# Minibinder variants against a DUF1934 protein

The target was a DUF1934 domain-containing protein from Bacillaceae, possibly a single domain of it. Its site consisted mostly of β-strands. The 66-residue binder paired its own strand with two of them and laid two helices against the sheet.

Target sequence: MELIVFGRYFQKENASYLQYEEVLEEVGAVRTIVKVSEGEMLILRSGAIKMRLPFQLQQKLTGSYEMPFGVFETATLARKMEFVPSQEHGHAVGQIEIVYDFEMQGSHAGTYHLQIHFQPDHM

Starting binder: MELSDEERLAQLKIFVRLQYGGERDLTPEEVERRAEEYLRAMRASGARYAIRIRAPPGEQIMARRR

Here is the predicted structure of the unmutated complex.
């Protein structure tokens, strides 16, 4: 499934940030920040759900996933992490790819493949 | 669907508190100061972005899938 959302891309110090909002059916508005720094990625969601998912290659990291009915301890193990920035017409563009194993409360929940492509609106 | 600057600041305060693994030892004043630094960086980048997101095949939001 593919969604198009709108937001901002910016850099601060040694990290790159993607910020956007999405509306999820039966859940509501969720606001997301994706942070990319040396060897690390972080997905933080707030709003209708609250989530913190950290990523490092081949390392299982603890996070959290809060929904209206409960808070769960998560673990994420990145099998692939890729950030490919470039420029088009003087603006940053690029893509983020994360393939990861996901655990909830100590049990394997699945392997997920997240792909994000970002570009200025009106290119 | 784009957030107002006030909504962005509120989101950035949450990010400041949680990016290091949880809420720890930051005063509300320091949280706000750091969140405003992020907002300035966001504004300085300038452009609104279109963002295409592909979800995993057959999966979406795991906790919601039922």
């Amino acid at each position: 499934m593919e969604l198009i959302v709108f937001g901002r891309y910016f850099q601060k110090e040694n990290a790159s940030y993607l910020q956007y909002e999405e509306v999820l059916e039966e859940v509501g508005a969720v606001r997301t920040i994706v942070k990319v720094s040396e060897g690390e990625m972080l997905i933080l969601r707030s709003g209708a759900i609250k989530m913190r998912l950290p990523f490092q290659l081949q390392q299982k990291l603890t996070g959290s996933y809060e929904m209206p009915f409960g808070v769960f301890e998560t673990a994420t193990l990145a099998r692939k992490m890729e950030f490919v920035p470039s420029q088009e017409h003087g603006h940053a563009v690029g893509q983020i790819e994360i393939v990861y194993d996901f655990e909830m409360q100590g049990s394997h929940a699945g392997t997920y493949h997240l792909q994000i492509h970002f570009q200025p609106d009106h290119m | 669907m784009e957030l107002s600057d006030e909504e962005r600041l509120a989101q950035l305060k949450i990010f400041v508190r949680l990016q290091y693994g949880g809420e720890r030892d930051l005063t509300p004043e320091e949280v706000e100061r750091r969140a405003e630094e992020y907002l300035r960086a966001m504004r300085a980048s300038g452009a609104r972005y279109a963002i295409r997101i592909r979800a995993p095949p057959g999966e979406q939001i795991m906790a919601r899938r039922r």

All structures and binding outcomes here were computed predictions, not laboratory measurements. Each design was compared with the template, the best binder up to that point.

## M42F+I53S

M42F+I53S was predicted to bind far worse than the starting binder. Ser53 kept the backbone hydrogen bond to target Leu3 but lost isoleucine's packing against Tyr20 and Ile116. In the second helix, Phe42 touched target Arg8 but no longer Phe10 or Gln19. Either loss could have been responsible.

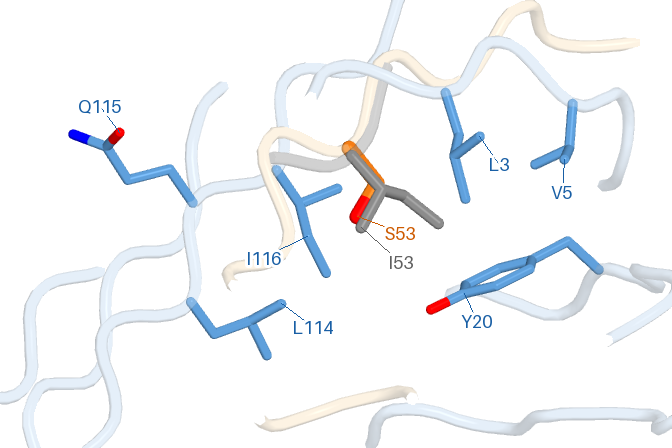
I53S, with the old side chain gray, the new one orange, and target residues including Leu3, Tyr20 and Ile116 blue. Dashes in these pictures mark polar contacts in a single prediction; the discussion ignores those that don't recur across predictions.

## F15M+Q19E

Predicted affinity was higher with F15M+Q19E, which became the template. In the first helix, Met15 gave up target Tyr17 and Lys35, kept Ile33 and Leu44, and reached Arg31, Thr32, Arg45 and Ser46. Glu19 turned a hydrogen bond with target Lys35 into a salt bridge. Methionine's flexibility, the charge pairing or both may have helped.

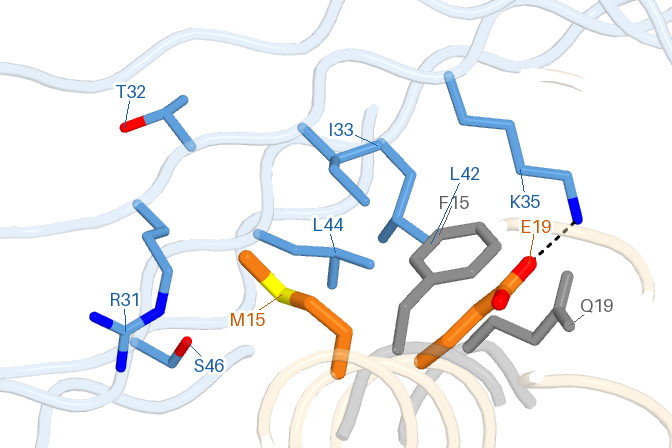
F15M+Q19E near target Arg31, Ile33, Lys35 and Leu44.

## I61P

I61P left predicted affinity about the same. This loop position lost its backbone hydrogen bond to target Tyr65, and proline made no stable contact, suggesting the bond mattered little.

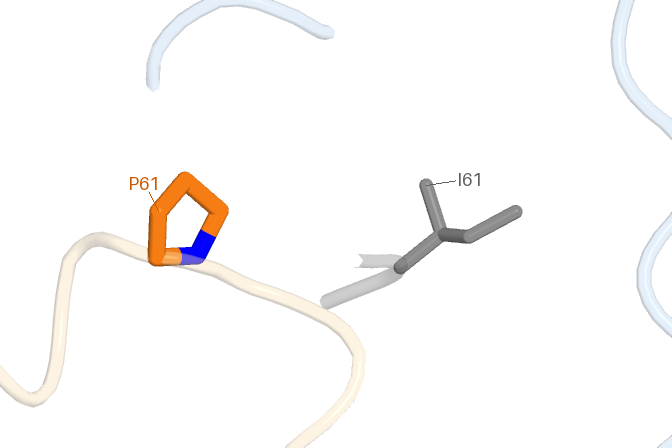
I61P, with the old binder overlaid on the new pose and no target residue close enough to draw.

## M42E+P56V

M42E+P56V was a poorer predicted binder. Glu42 lay against target Arg8 but lost the backbone bond to it and the packing with Phe10 and Gln19. Val56 traded target Tyr112 for backbone pairing with His113. A carboxylate may suit the surface by Phe10 poorly, though neither swap was tested alone.

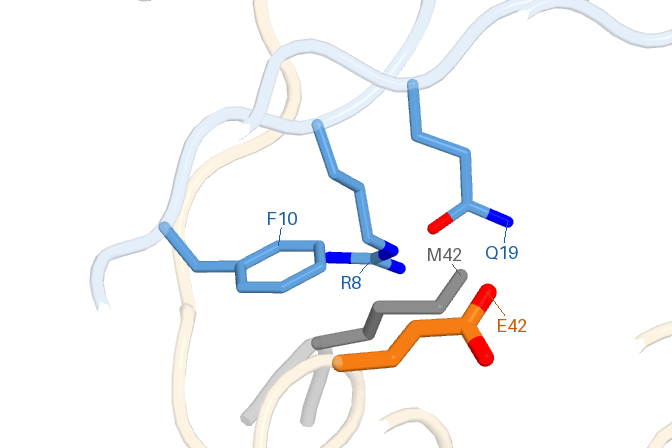
M42E beside target Arg8, Phe10 and Gln19.

## R48A

R48A was predicted to bind about as well as the template. Just before the binder's strand, alanine lost the salt bridge to target Asp121 and the contact with Phe6. Backbone pairing with Asp121 survived, so the side chain appeared dispensable.

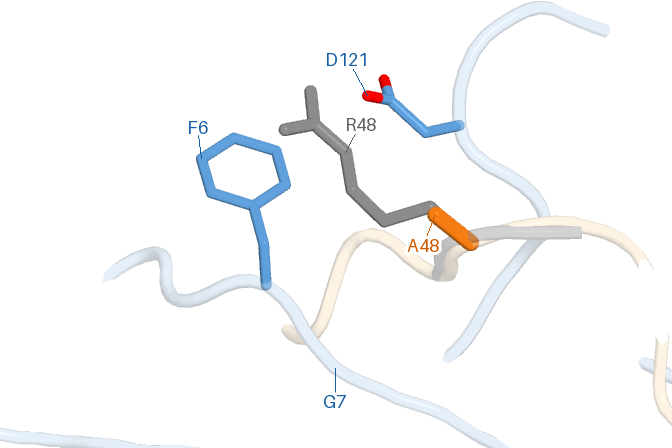
R48A beside target Phe6, Gly7 and Asp121.

## M42I+A55F

With M42I+A55F, predicted affinity was essentially unchanged. Ile42 preserved packing against target Phe10 and Gln19. At the strand's end, Phe55 paired with the backbone of target Met1 and rested on Leu114, both of which alanine had only grazed. These additions brought no net benefit.

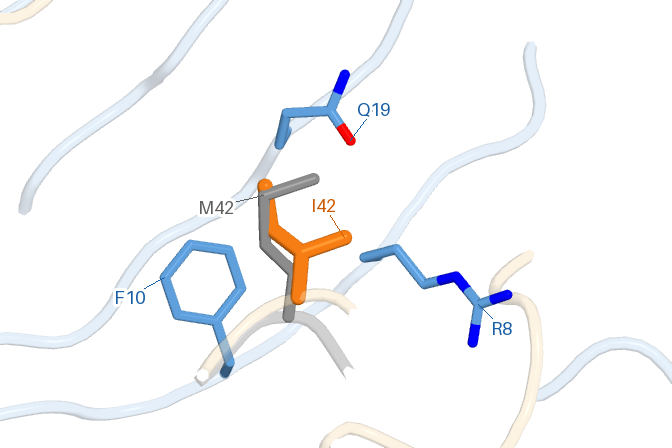
M42I beside target Arg8, Phe10 and Gln19.

## Y49L+I53A

Predicted affinity was lower for Y49L+I53A. Both strand positions kept their backbone pairing, but Leu49 lost target Pro120 and Ala92, including tyrosine's hydrogen bond to the latter's backbone. Ala53 no longer reached target Tyr20 or Ile116. The smaller side chains probably left hydrophobic space unfilled, with each swap's share unknown.

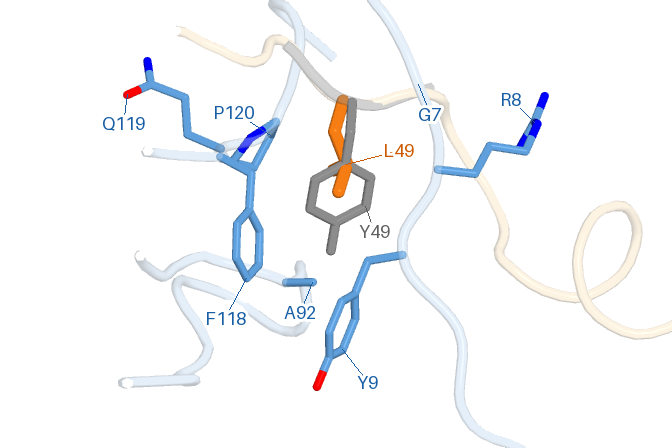
Y49L among target Tyr9, Ala92, Phe118 and Pro120.

## R52Q+G58M

R52Q+G58M made no clear difference to predicted binding. On the strand, Gln52 lost the salt bridge to target Glu2 while staying paired with His117. In the following loop, Met58 gained packing against target Met51, Phe102 and Tyr112. The effects may have been small, or may have cancelled.

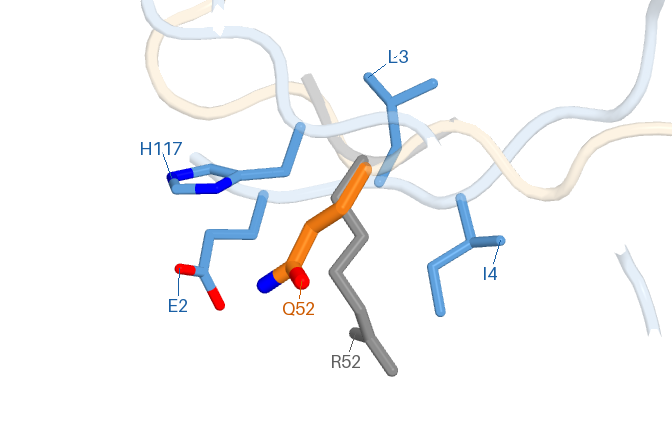
R52Q near target Glu2, Ile4 and His117.

## Q60P

Q60P gave a better predicted binder and was carried forward. Glutamine had only brushed target Leu24 and Tyr65. Proline settled against target Met51, Leu53, Phe102 and Tyr112, with a backbone hydrogen bond to Arg45. Its compact, nonpolar ring plausibly suited this hydrophobic patch and may have steadied the loop.

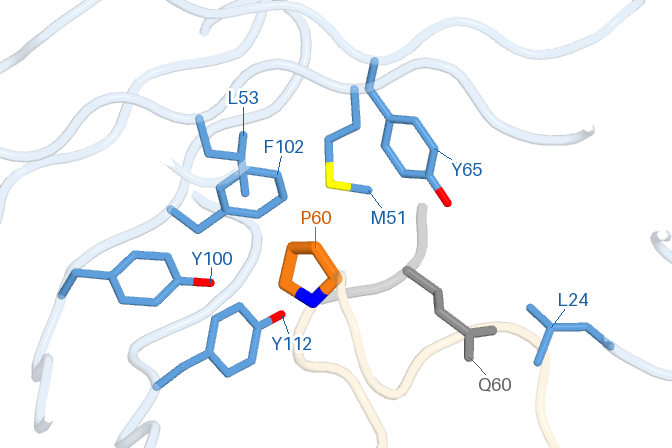
Q60P among target Met51, Leu53, Phe102 and Tyr112.

## R48E

Predicted affinity held level with R48E. The salt bridge to target Asp121 became a meeting of like charges, while backbone pairing and contact with Phe6 persisted. As with alanine, charge here seemed unimportant.

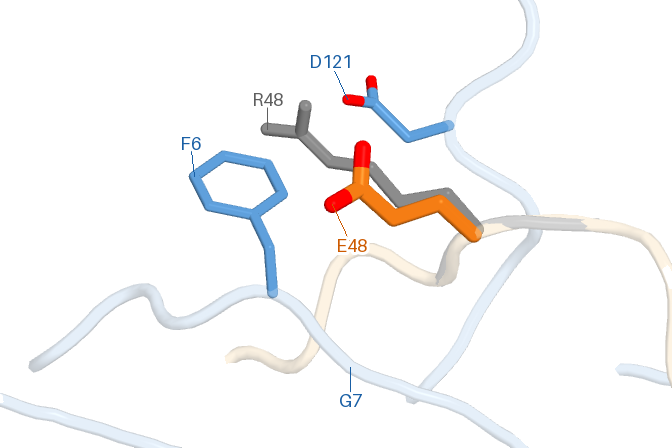
R48E beside target Phe6, Gly7 and Asp121.

## S45W+P60W

S45W+P60W was predicted to bind worse. Trp60 left proline's patch for target Met1, Leu3 and Leu24, perhaps because it was too bulky to fit. In the second helix, Trp45 exchanged a hydrogen bond to target Arg8 for packing against Tyr9, Phe10 and Gln11. The decline could not be assigned to one swap.

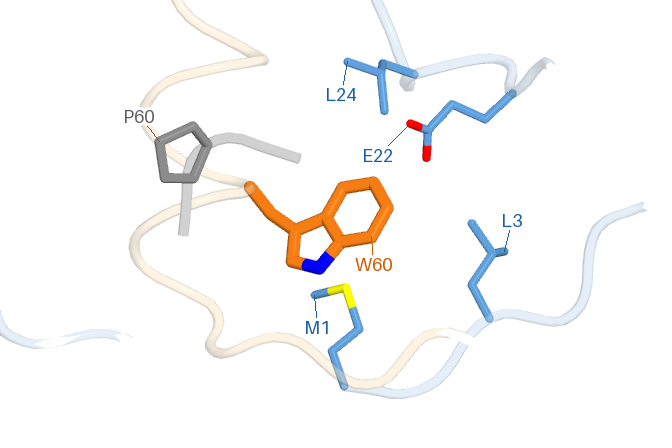
P60W near target Met1, Leu3 and Leu24, with the old binder overlaid on the new pose.

## Y49W

Y49W roughly matched the template in predicted affinity. Tryptophan lost the hydrogen bond to target Ala92 but retained Tyr9, Phe118 and Pro120 and added Ser86. Aromatic packing thus seemed sufficient without tyrosine's hydroxyl.

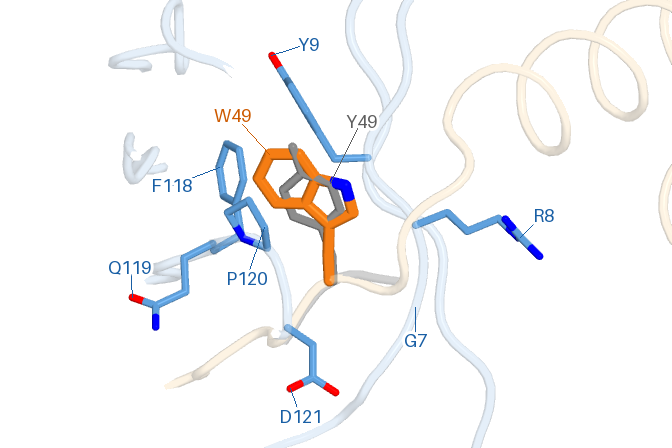
Y49W among target Tyr9, Phe118 and Pro120.

## G21A+I51L

G21A+I51L was predicted to bind better and became the template. On the strand, Leu51 kept target Val5, Leu18 and Tyr20 and also reached Ile116 and Phe118. Loop residue 21 only skimmed target Arg52 before and after. Leucine's shape may have filled the space more fully, but alanine could also have stiffened the loop.

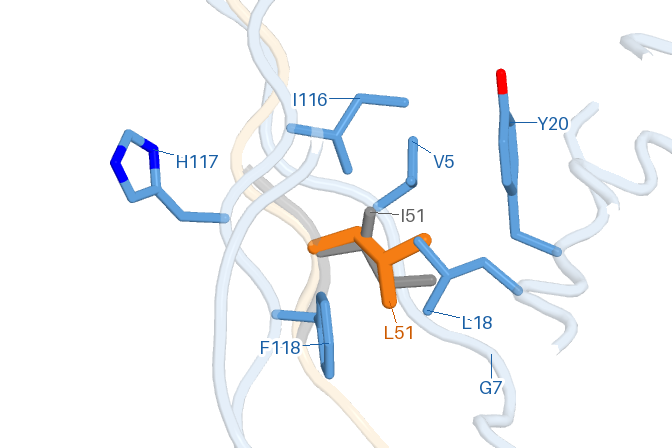
I51L among target Val5, Leu18, Tyr20, Ile116 and Phe118.

## L18Y+E37H

Predicted affinity was far lower with L18Y+E37H. In the first helix, Tyr18 touched target Leu42 and Arg52 but lost Leu44, Lys50, Met51 and the backbone bond to Arg52. Binder Met15 and Glu19 also lost contacts, suggesting that the larger ring displaced the helix. In the second helix, His37 removed a like-charge approach to target Glu13 and hardly met Lys12; its own effect was not isolated.

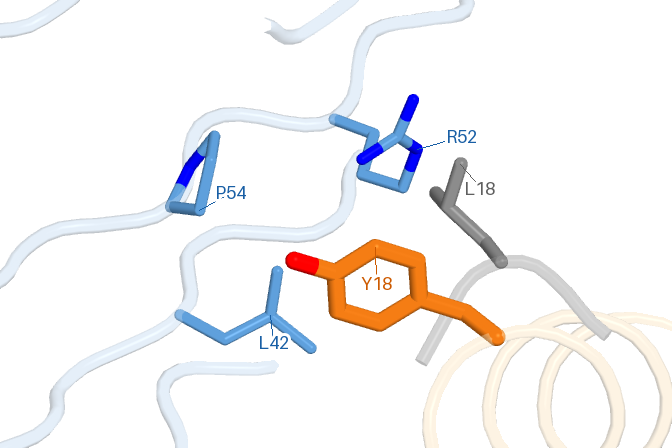
L18Y near target Leu42, Arg52 and Pro54, with the old binder overlaid on the new pose.

## Q11L

Q11L was a far poorer predicted binder. Both side chains at this first-helix position lay against target Arg31. Elsewhere, binder Leu18 lost target Met51, and binder Arg64 lost target Met67. These modest changes did not explain so large a drop.

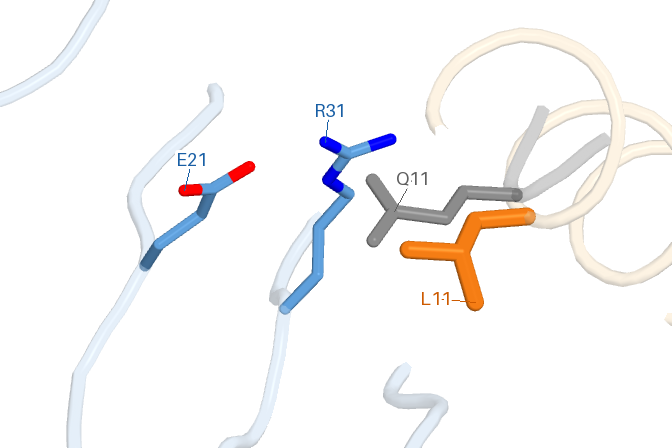
Q11L beside target Glu21 and Arg31.

## M42L+L51F

M42L+L51F was a comparable predicted binder to the template. Leu42 kept packing against target Arg8, Phe10 and Gln19, though without the backbone bond. Phe51 lost target Ile116, gained Gly7 and Arg8, and held its other hydrophobic partners. Both positions apparently tolerated another nonpolar shape.

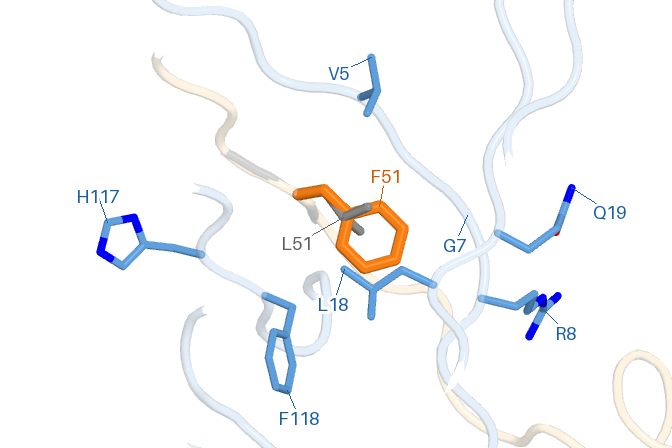
L51F among target Val5, Gly7, Leu18 and Phe118.

## I53V

I53V lowered predicted affinity. Valine, shorter by one carbon, kept target Ile116 and the backbone pairing but lost packing against Leu3 and Tyr20. Binder Pro60 also lost target Arg45 and Leu53. This single swap suggested that isoleucine's reach mattered, consistent with the serine and alanine designs.

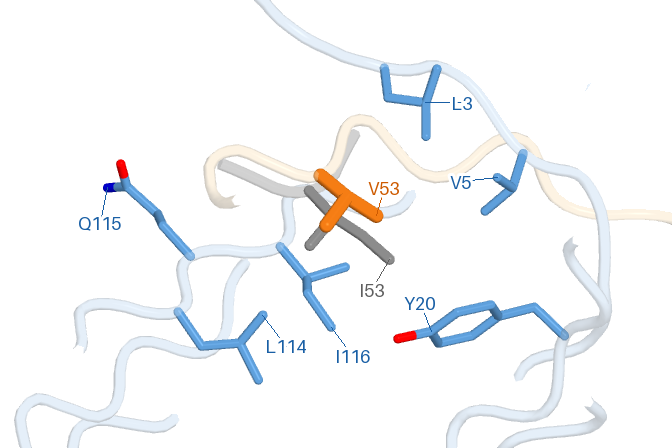
I53V among target Leu3, Tyr20 and Ile116.

## Final design: F15M+Q19E+G21A+I51L+Q60P

The best design was the template established by G21A+I51L. It was predicted to bind far better than the start, with a confidently modelled interface.

Final binder: MELSDEERLAQLKIMVRLEYAGERDLTPEEVERRAEEYLRAMRASGARYALRIRAPPGEPIMARRR

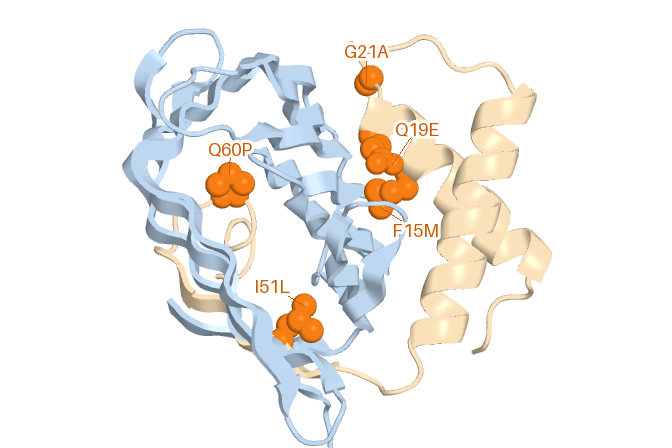
The final complex, with the target pale blue, the binder pale orange, and side chains that differ from the start as orange spheres.

## What the predictions favored

The predictions favored a binder strand paired with target strands on both sides and anchored by large hydrophobic side chains. Position 49 accepted tyrosine or tryptophan, and position 51 leucine or phenylalanine. Position 53 did best with isoleucine reaching target Tyr20 and Ile116. In the next loop, proline was preferred at 60, against target Phe102 and Tyr112.

On the binder's helices, the favored set was Gln11, Met15, Leu18 against target Leu44, and Glu19 paired with target Lys35, although Met15 and Glu19 were only introduced together. Methionine, isoleucine or leucine served at 42, against target Phe10. Charge at binder position 48 mattered little.

The clearest swaps to avoid were shortening Ile53 and replacing Gln11 with leucine. Paired swaps also cast doubt on Tyr18 with His37, Trp45 with Trp60, Leu49, and phenylalanine or glutamate at 42, without isolating any of them.